The surface this nanobody covers on its target, a cytotoxin from Thermodesulfobacteriota, is built from several strands with helices and loops around them. It mixes aromatic and aliphatic side chains with polar and charged ones.

Target sequence: MDSKRTKAFKSLFNNLPDNIKESARKQYKVFLENQSHPSLRRKQVGSTRNNRFKVYEVTICMGYRATYFRDEDVYVWFWIGTHDSFDKRY

Starting nanobody: QVQLVESGGGLVQAGGSLRLSCAASGSISSIDIIGWYRQAPGKQRELVAAILTGGVIIYADSVKGRFTLSRDNAKNTVYLQMNSLKPEDTAVYYCNVLSSQEYWGQGTQVTVSS

Predicted structure:
Amino acid sequence: MDSKRTKAFKSLFNNLPDNIKESARKQYKVFLENQSHPSLRRKQVGSTRNNRFKVYEVTICMGYRATYFRDEDVYVWFWIGTHDSFDKRY
Amino acid sequence: QVQLVESGGGLVQAGGSLRLSCAASGSISSIDIIGWYRQAPGKQRELVAAILTGGVIIYADSVKGRFTLSRDNAKNTVYLQMNSLKPEDTAVYYCNVLSSQEYWGQGTQVTVSS
């Protein structure tokens, strides 16, 4: 299993609060051990038009998610952030 | 500073079409990711479609085949063509850009009546 992080992912991760970074690292270890672990709540959220690359979301902690797309055995993490944007505007 | 200007939302009957646009203004040397998210009342914000680094275009399964994302690089503008609209597509649609920072538009309302 090969994992890569885009520039976008690295930038988003670096701007997270320290406790959320820690939760993300913990959930990544869980992901490495068992990609189907229930705490990940992994679900497919999209794909390319030809269905070649599928997009998955995993749970980091309350209110935070991360997404990757899969190309064979390569996992490309491209987004991490908060799921609840509307209540946070104010 | 970067501003995102969304347009094209509105009210449409089920089965209809809308075309959303998002123009990025300001000094953007490169765009890593650009796309659309949506949020319906009482629901979490969800991916609709995005162009990722390397030009890969992804869609949410609920819109694949109905929505088409395209980009005009000369204008720093992305378009979302929404066809065969359903009431469940009703939401505020947000443009999202990630370059050196993450930027969100103010949102444009799309309402699909049955």

Residues are numbered sequentially along each chain, not by an antibody scheme. All structures here are computer models, and all outcomes are predicted from them rather than measured.

At the start, the binder's CDR1 rests on target Phe78, CDR2 lies across the strands, and CDR3 reaches the helix carrying target Ala8 and Leu12. Each candidate is made from the best design so far, called the baseline, and compared with it.

## Positions 32, 58 and 59

How do D32E, I58L and Y59E affect binding? It is predicted to suffer, so the starting design remains the baseline.

Binder Ile58 normally lies against target Ser47 and Val55, while binder Tyr59 pairs its backbone with that serine and hydrogen-bonds to target Arg49. Binder Asp32 only grazes target Lys7 and Ala8. The candidate cannot be placed reliably, leaving the harmful change unidentified.

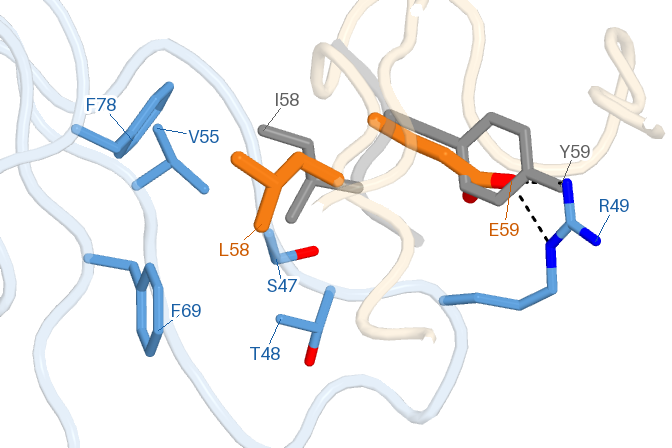
I58L and Y59E near target Ser47, Arg49 and Val55, with old side chains gray, new ones orange and target residues blue. Each close-up shows one of several predicted models, with close polar atoms joined by dashes; the description keeps to bonds found in a majority of the models.

## Positions 58 and 59

Is the candidate with I58V and Y59F predicted to be the better binder? No, it is comparable, and the baseline stays.

Binder Val58 keeps the isoleucine's partners and adds target Thr48. Binder Phe59 retains the backbone bond to target Ser47, which needs no hydroxyl. Hydrogen bonds from binder positions 59 and 68 to target Arg49 disappear, while binder Tyr94 meets target Phe86, so gains and losses may cancel.

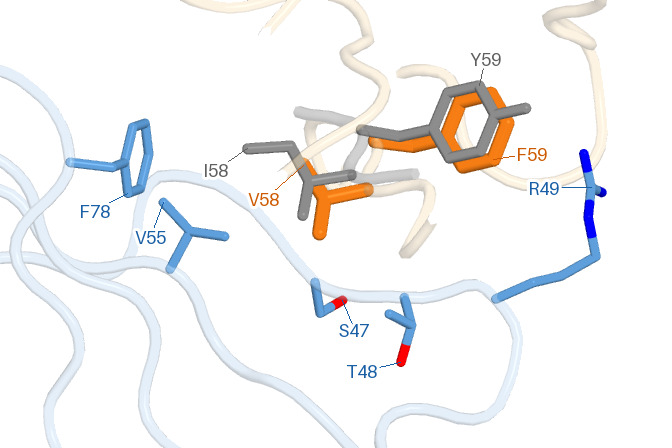
I58V and Y59F beside target Ser47, Thr48, Arg49 and Val55.

## Positions 59, 98 and 102

Does the nanobody bind better with Y59S, L98Y and E102L? No, predicted binding is far worse.

In the baseline, binder Leu98 touches target Ala8 and Leu12, and binder Glu102 touches that leucine and hydrogen-bonds to target Trp79. Leucine at 102 cannot make this bond, tyrosine may crowd position 98, and serine shortens the reach of position 59. With no dependable model, these remain possibilities.

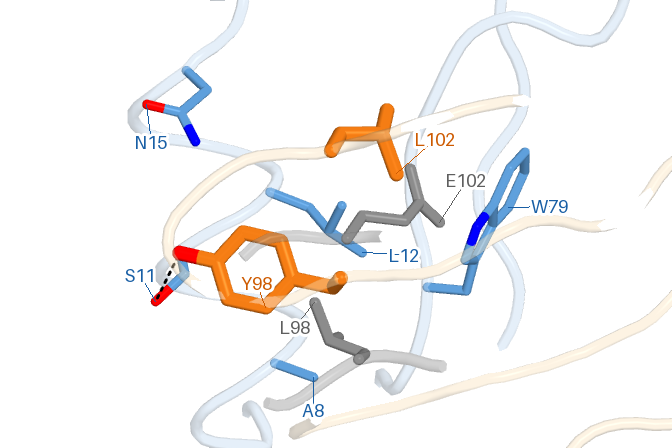
L98Y and E102L near target Ala8, Leu12 and Trp79.

## Positions 56 and 98

Where do V56S and L98E land relative to the baseline? Below it in predicted binding, with no clear placement on the target.

Both changes put polar groups where the binder had nonpolar contacts: Val56 with target Phe53, and Leu98 with the target helix. Stripping water from serine or glutamate is probably poorly repaid there.

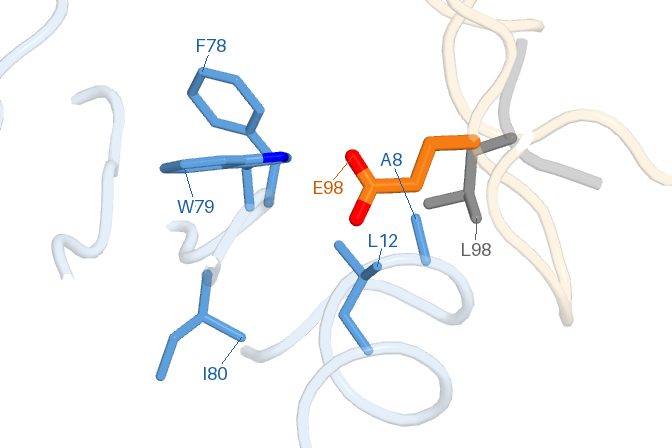
L98E, laid onto the earlier design's pose, near target Ala8, Leu12, Phe78 and Trp79.

## Positions 52 and 98

Do L52Y and L98T reduce binding? Yes, the predicted drop is large.

Binder Leu52 sits against target Phe69 and Phe78. Tyrosine may be too bulky there, and threonine may be too short to replace binder Leu98, but the candidate's position is too uncertain to tell.

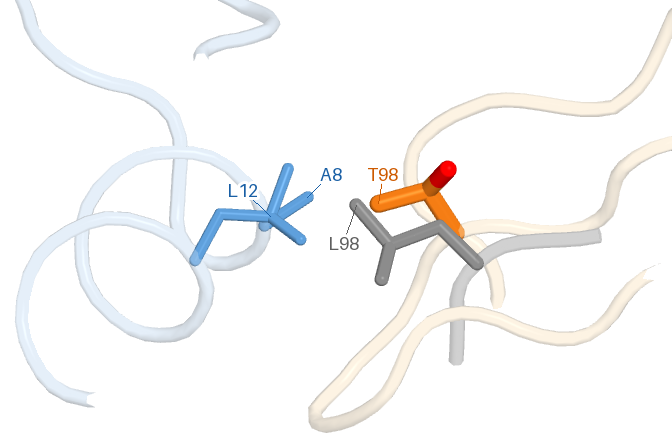
L98T beside target Ala8 and Leu12.

## Positions 32 and 54

What do D32E and G54R do to binding? It is predicted to improve, and both enter the baseline.

Where aspartate hardly reached, binder Glu32 hydrogen-bonds to target Thr6 and the backbone of target Lys7 and Ala8, also nestling against those two. Binder Arg54 forms a salt bridge with target Asp71, where glycine had no steady partner. The longer side chains seem to outweigh the like charge of nearby target Lys4 and binder Glu102's lost contact with target Leu12, though their shares cannot be separated.

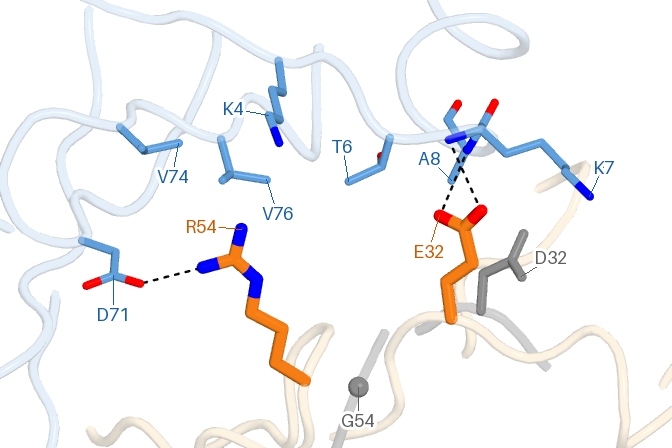
D32E and G54R with target Lys4, Thr6, Lys7, Ala8 and Asp71.

## Positions 33 and 102

Are I33W and E102Y predicted to make a better binder? No, a far worse one, with no trustworthy arrangement.

Binder Ile33 already touches target Phe78, so tryptophan may lack room. Tyrosine also removes the binder carboxylate that accepts a hydrogen bond from target Trp79.

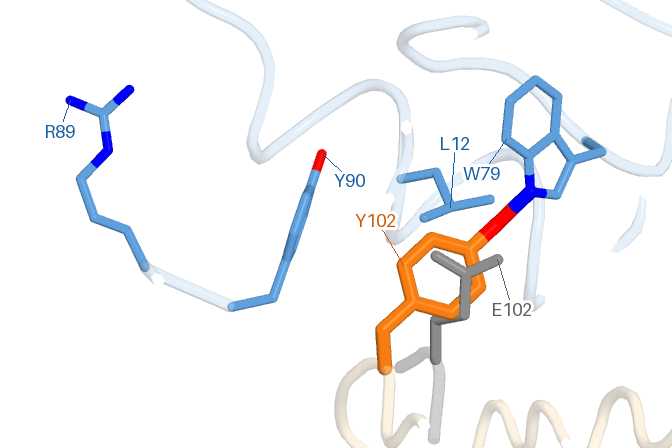
E102Y near target Leu12, Trp79, Arg89 and Tyr90.

## Positions 32 and 59

Is binding better with E32Q and Y59H? No, it is computed to be far worse.

Glutamine matches binder Glu32 in length but lacks its charge, which may matter for the bonds to target Thr6, Lys7 and Ala8. Histidine could in principle keep the backbone bond to target Ser47, but no reliable structure emerges to check either idea.

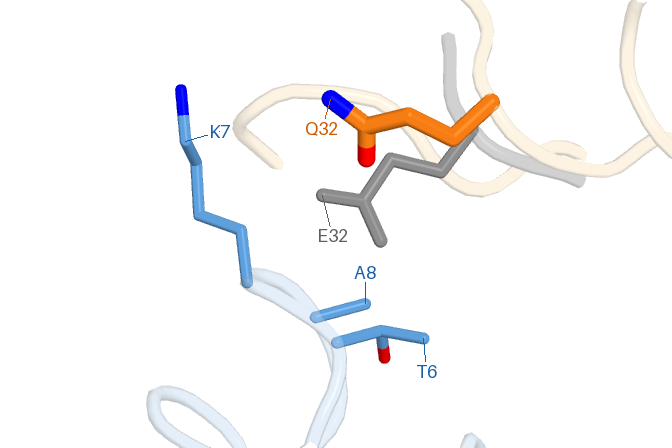
E32Q, laid onto the earlier design's pose, beside target Thr6, Lys7 and Ala8.

## Positions 59 and 98

Where does the candidate with Y59F and L98K fall? Below the baseline, by prediction.

Binder Phe59 keeps the backbone bond to target Ser47. Binder Leu98 now rests on target Trp79, as lysine does too, and binder Glu32 and Thr53 gain packing against target Thr6. The contacts do not explain the loss. Since Y59F was tolerated alongside I58V, partly burying lysine's charge is the likelier cost.

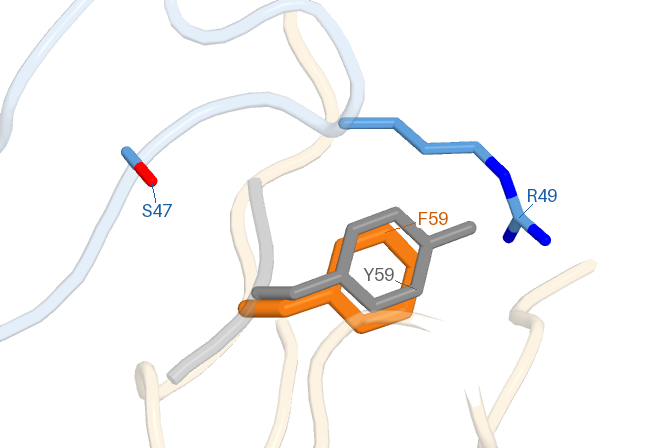
Y59F beside target Ser47 and Arg49.

## Positions 32 and 99

Do E32R and S99L weaken binding? Yes, sharply in the prediction, and the candidate finds no convincing fit.

Arginine cannot accept hydrogen bonds as binder Glu32 can near target Thr6, Lys7 and Ala8. That is a plausible cause, although enlarging binder Ser99, which only brushes target Ala8, may contribute.

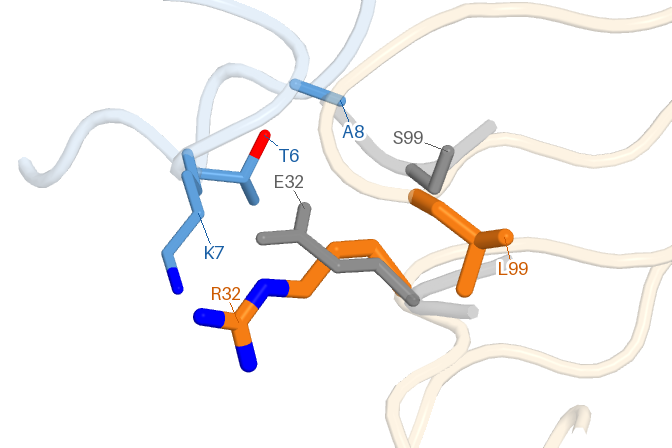
E32R and S99L, laid onto the earlier design's pose, near target Thr6, Lys7 and Ala8.

## Positions 52 and 102

How does binding respond to L52R and E102D? It is expected to suffer greatly.

Arginine brings charge to where binder Leu52 meets target Phe69 and Phe78. Aspartate preserves binder Glu102's charge but may fall short of target Trp79. The modelled complex is too uncertain to confirm either explanation.

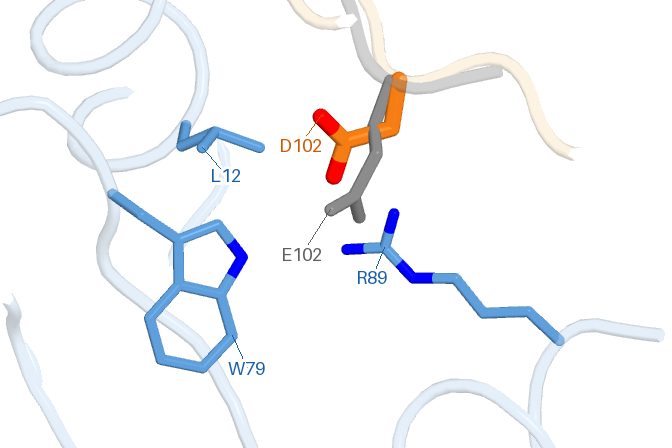
E102D, laid onto the earlier design's pose, near target Leu12, Trp79 and Arg89.

## Positions 98 and 99

Is the candidate with L98R and S99R predicted to be the stronger binder? No, it is far weaker.

Binder Arg98 still lies against target Trp79, and binder Arg99 skims target Ala8 as serine did, so the contacts offer no explanation. Two positive charges beside nonpolar surface may be costly.

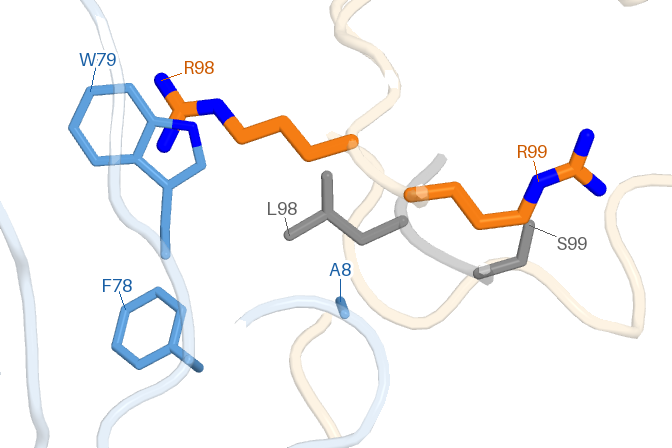
L98R and S99R near target Ala8, Phe78 and Trp79.

## Positions 102 and 103

Does the nanobody hold the target better with E102W and Y103W? No, predicted binding is worse.

Binder Trp102 leans on target Leu12 and Trp79 but gives up glutamate's hydrogen bond to the latter. Binder position 103 has no steady partner before or after. Added packing appears not to replace the bond.

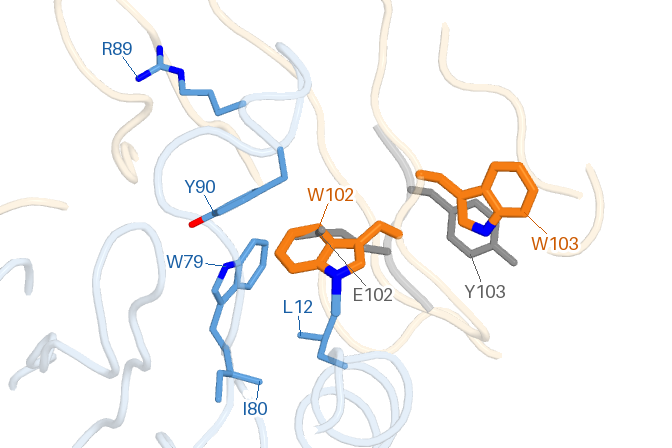
E102W and Y103W with target Leu12, Trp79, Arg89 and Tyr90.

## Positions 56 and 102

Where do V56W and E102M place the design? Below the baseline in computed binding.

Binder Trp56 keeps valine's contact with target Phe53 and extends to target Phe69 and Asp71. Binder Met102 touches target Leu12 and Trp79, again without the hydrogen bond. That recurring loss is suggestive, though tryptophan at 56 could also be responsible.

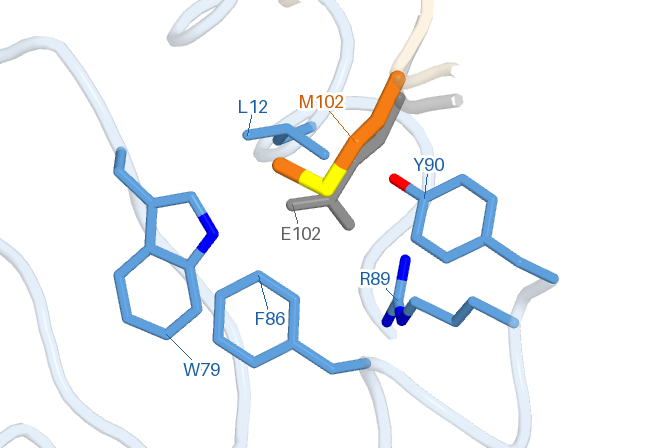
E102M near target Leu12, Trp79 and Phe86.

## Positions 56, 57 and 101

Do V56I, I57F and Q101G reduce binding? No, they are predicted to increase it, and all three join the baseline.

Binder Ile56 spans target Phe53 and Phe69, where valine reached only the first. Binder position 57 stays marginal, and Gly101 brushes target Ser11, where glutamine had no steady contact. Elsewhere, binder Leu98 gains target Phe78, and binder Arg45 bonds to the backbone of target Thr82. Fuller coverage of the aromatic rings may explain the joint gain.

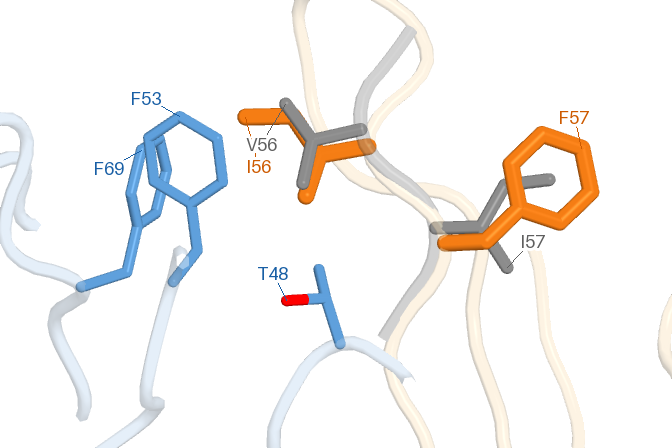
V56I and I57F near target Thr48, Phe53 and Phe69.

## Positions 57 and 102

What is the effect of F57Y and E102G? Predicted binding suffers badly.

Binder Tyr57 remains peripheral, while glycine loses the bond to target Trp79. Binder Glu32 also trades its hydrogen bond to target Thr6 for simple contact and stops packing against target Ala8, and binder Arg45 releases target Thr82. The disturbance seems to spread across the interface.

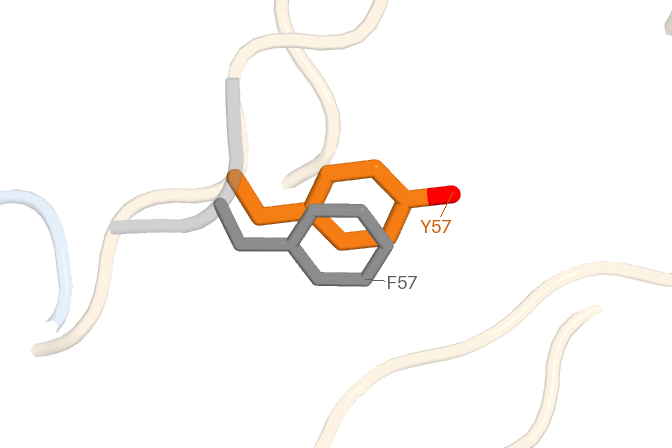
F57Y, with no target residue close enough to be drawn.

## Positions 33 and 53

Are I33V and T53V predicted to give the better binder? Yes, and this candidate becomes the baseline.

Binder Val53 settles against target Thr6 and Phe69, which threonine only grazed. Exchanging a hydroxyl for a methyl plausibly suits the aromatic ring, though neither change is tested alone. The gain comes even as binder Val33 nearly loses touch with target Phe78, and binder Arg45 and Asp61 lose their bonds to target Thr82 and Ser47, respectively.

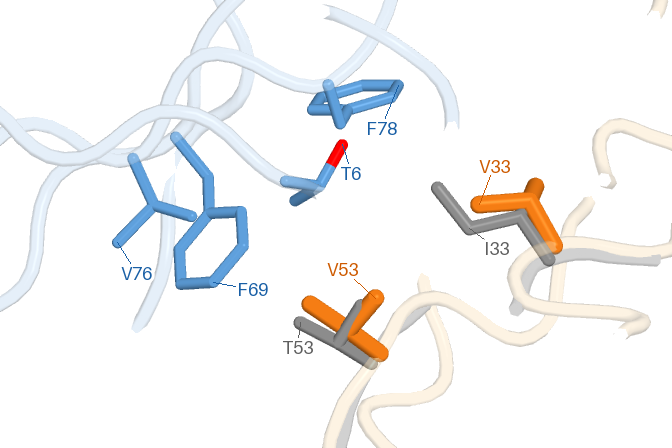
T53V and I33V near target Thr6, Phe69 and Phe78.

## Positions 33 and 54

Does binding improve with V33R and R54N? No, it is predicted to be far worse, and no credible complex emerges.

Asparagine cannot form binder Arg54's salt bridge with target Asp71, and binder Arg33 would bring bulk and charge near target Phe78. Either could be damaging.

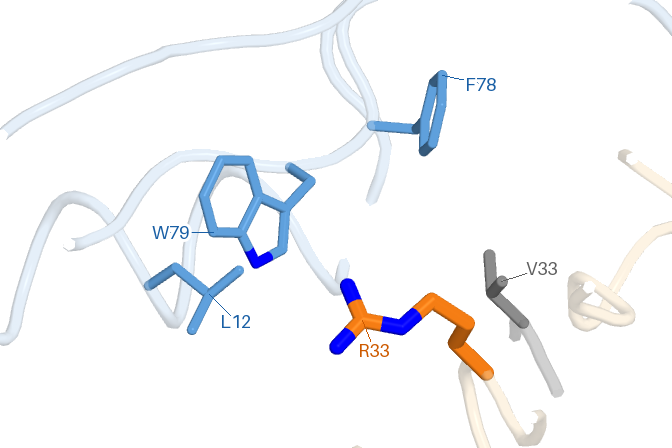
V33R near target Leu12, Phe78 and Trp79.

## Positions 54 and 58

Where does the candidate with R54W and I58L land? Far below the baseline in predicted binding, so neither change is kept.

Binder Trp54 exchanges the salt bridge for packing against target Phe69 and Val76. Binder Leu58 keeps target Ser47 and Val55, and binder Asp61 gains bonds to target Gln44 and Ser47. The missing charge pair is the likeliest cause, although I58L is never tested alone.

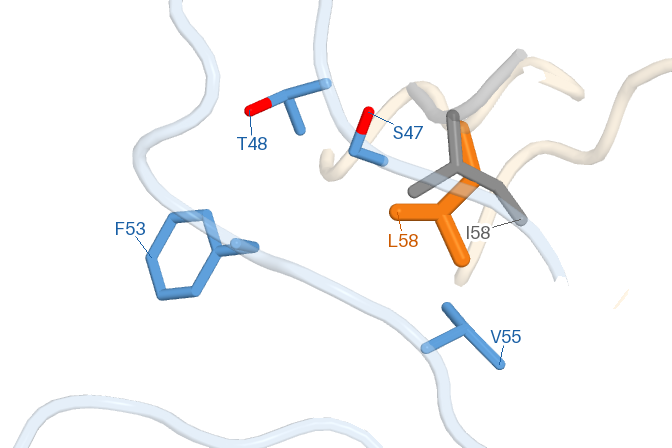
I58L beside target Ser47, Thr48, Phe53 and Val55.

## The resulting design

The best design carries D32E, I33V, T53V, G54R, V56I, I57F and Q101G. It is predicted to bind far better than the start, with a confidently modelled interface.

Final sequence: QVQLVESGGGLVQAGGSLRLSCAASGSISSIEVIGWYRQAPGKQRELVAAILVRGIFIYADSVKGRFTLSRDNAKNTVYLQMNSLKPEDTAVYYCNVLSSGEYWGQGTQVTVSS

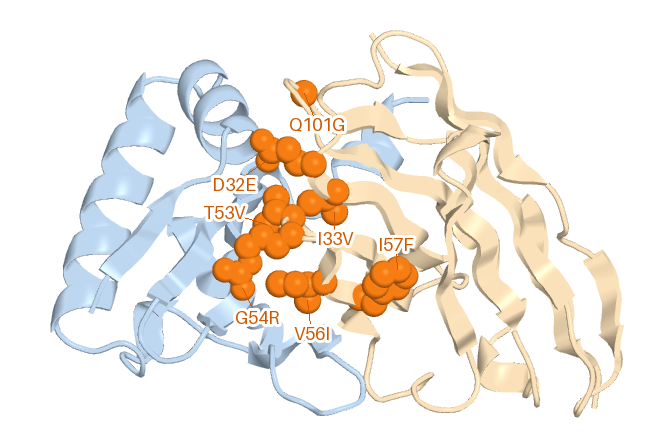
The final complex, with the target pale blue, the binder pale orange and side chains that differ from the start as orange spheres.

## What this target wants

The predictions favor medium-sized aliphatic side chains over the target's aromatic patch. Binder Leu52, Val53, Ile56 and Leu98 together cover target Phe53, Phe69, Phe78 and Trp79.

Around that patch, they favor three long, charged binder residues: Glu32 for target Thr6 and the adjoining backbone, Arg54 for target Asp71, and Glu102 for target Trp79. Binder Tyr59 pairs its backbone with target Ser47, and phenylalanine is tolerated there alongside Val58. The binder's framework adds Lys64 and Thr68 at target Arg49, Leu47 at target Val45, and Tyr94 and Trp104 at target Phe86.

Because every candidate combines changes, rules for single positions are inferences. Within that limit, the predictions argue against charged or polar replacements for binder Leu52 and Leu98, large side chains at binder position 33, and giving up binder Glu32, Arg54 or Glu102, even for extra packing.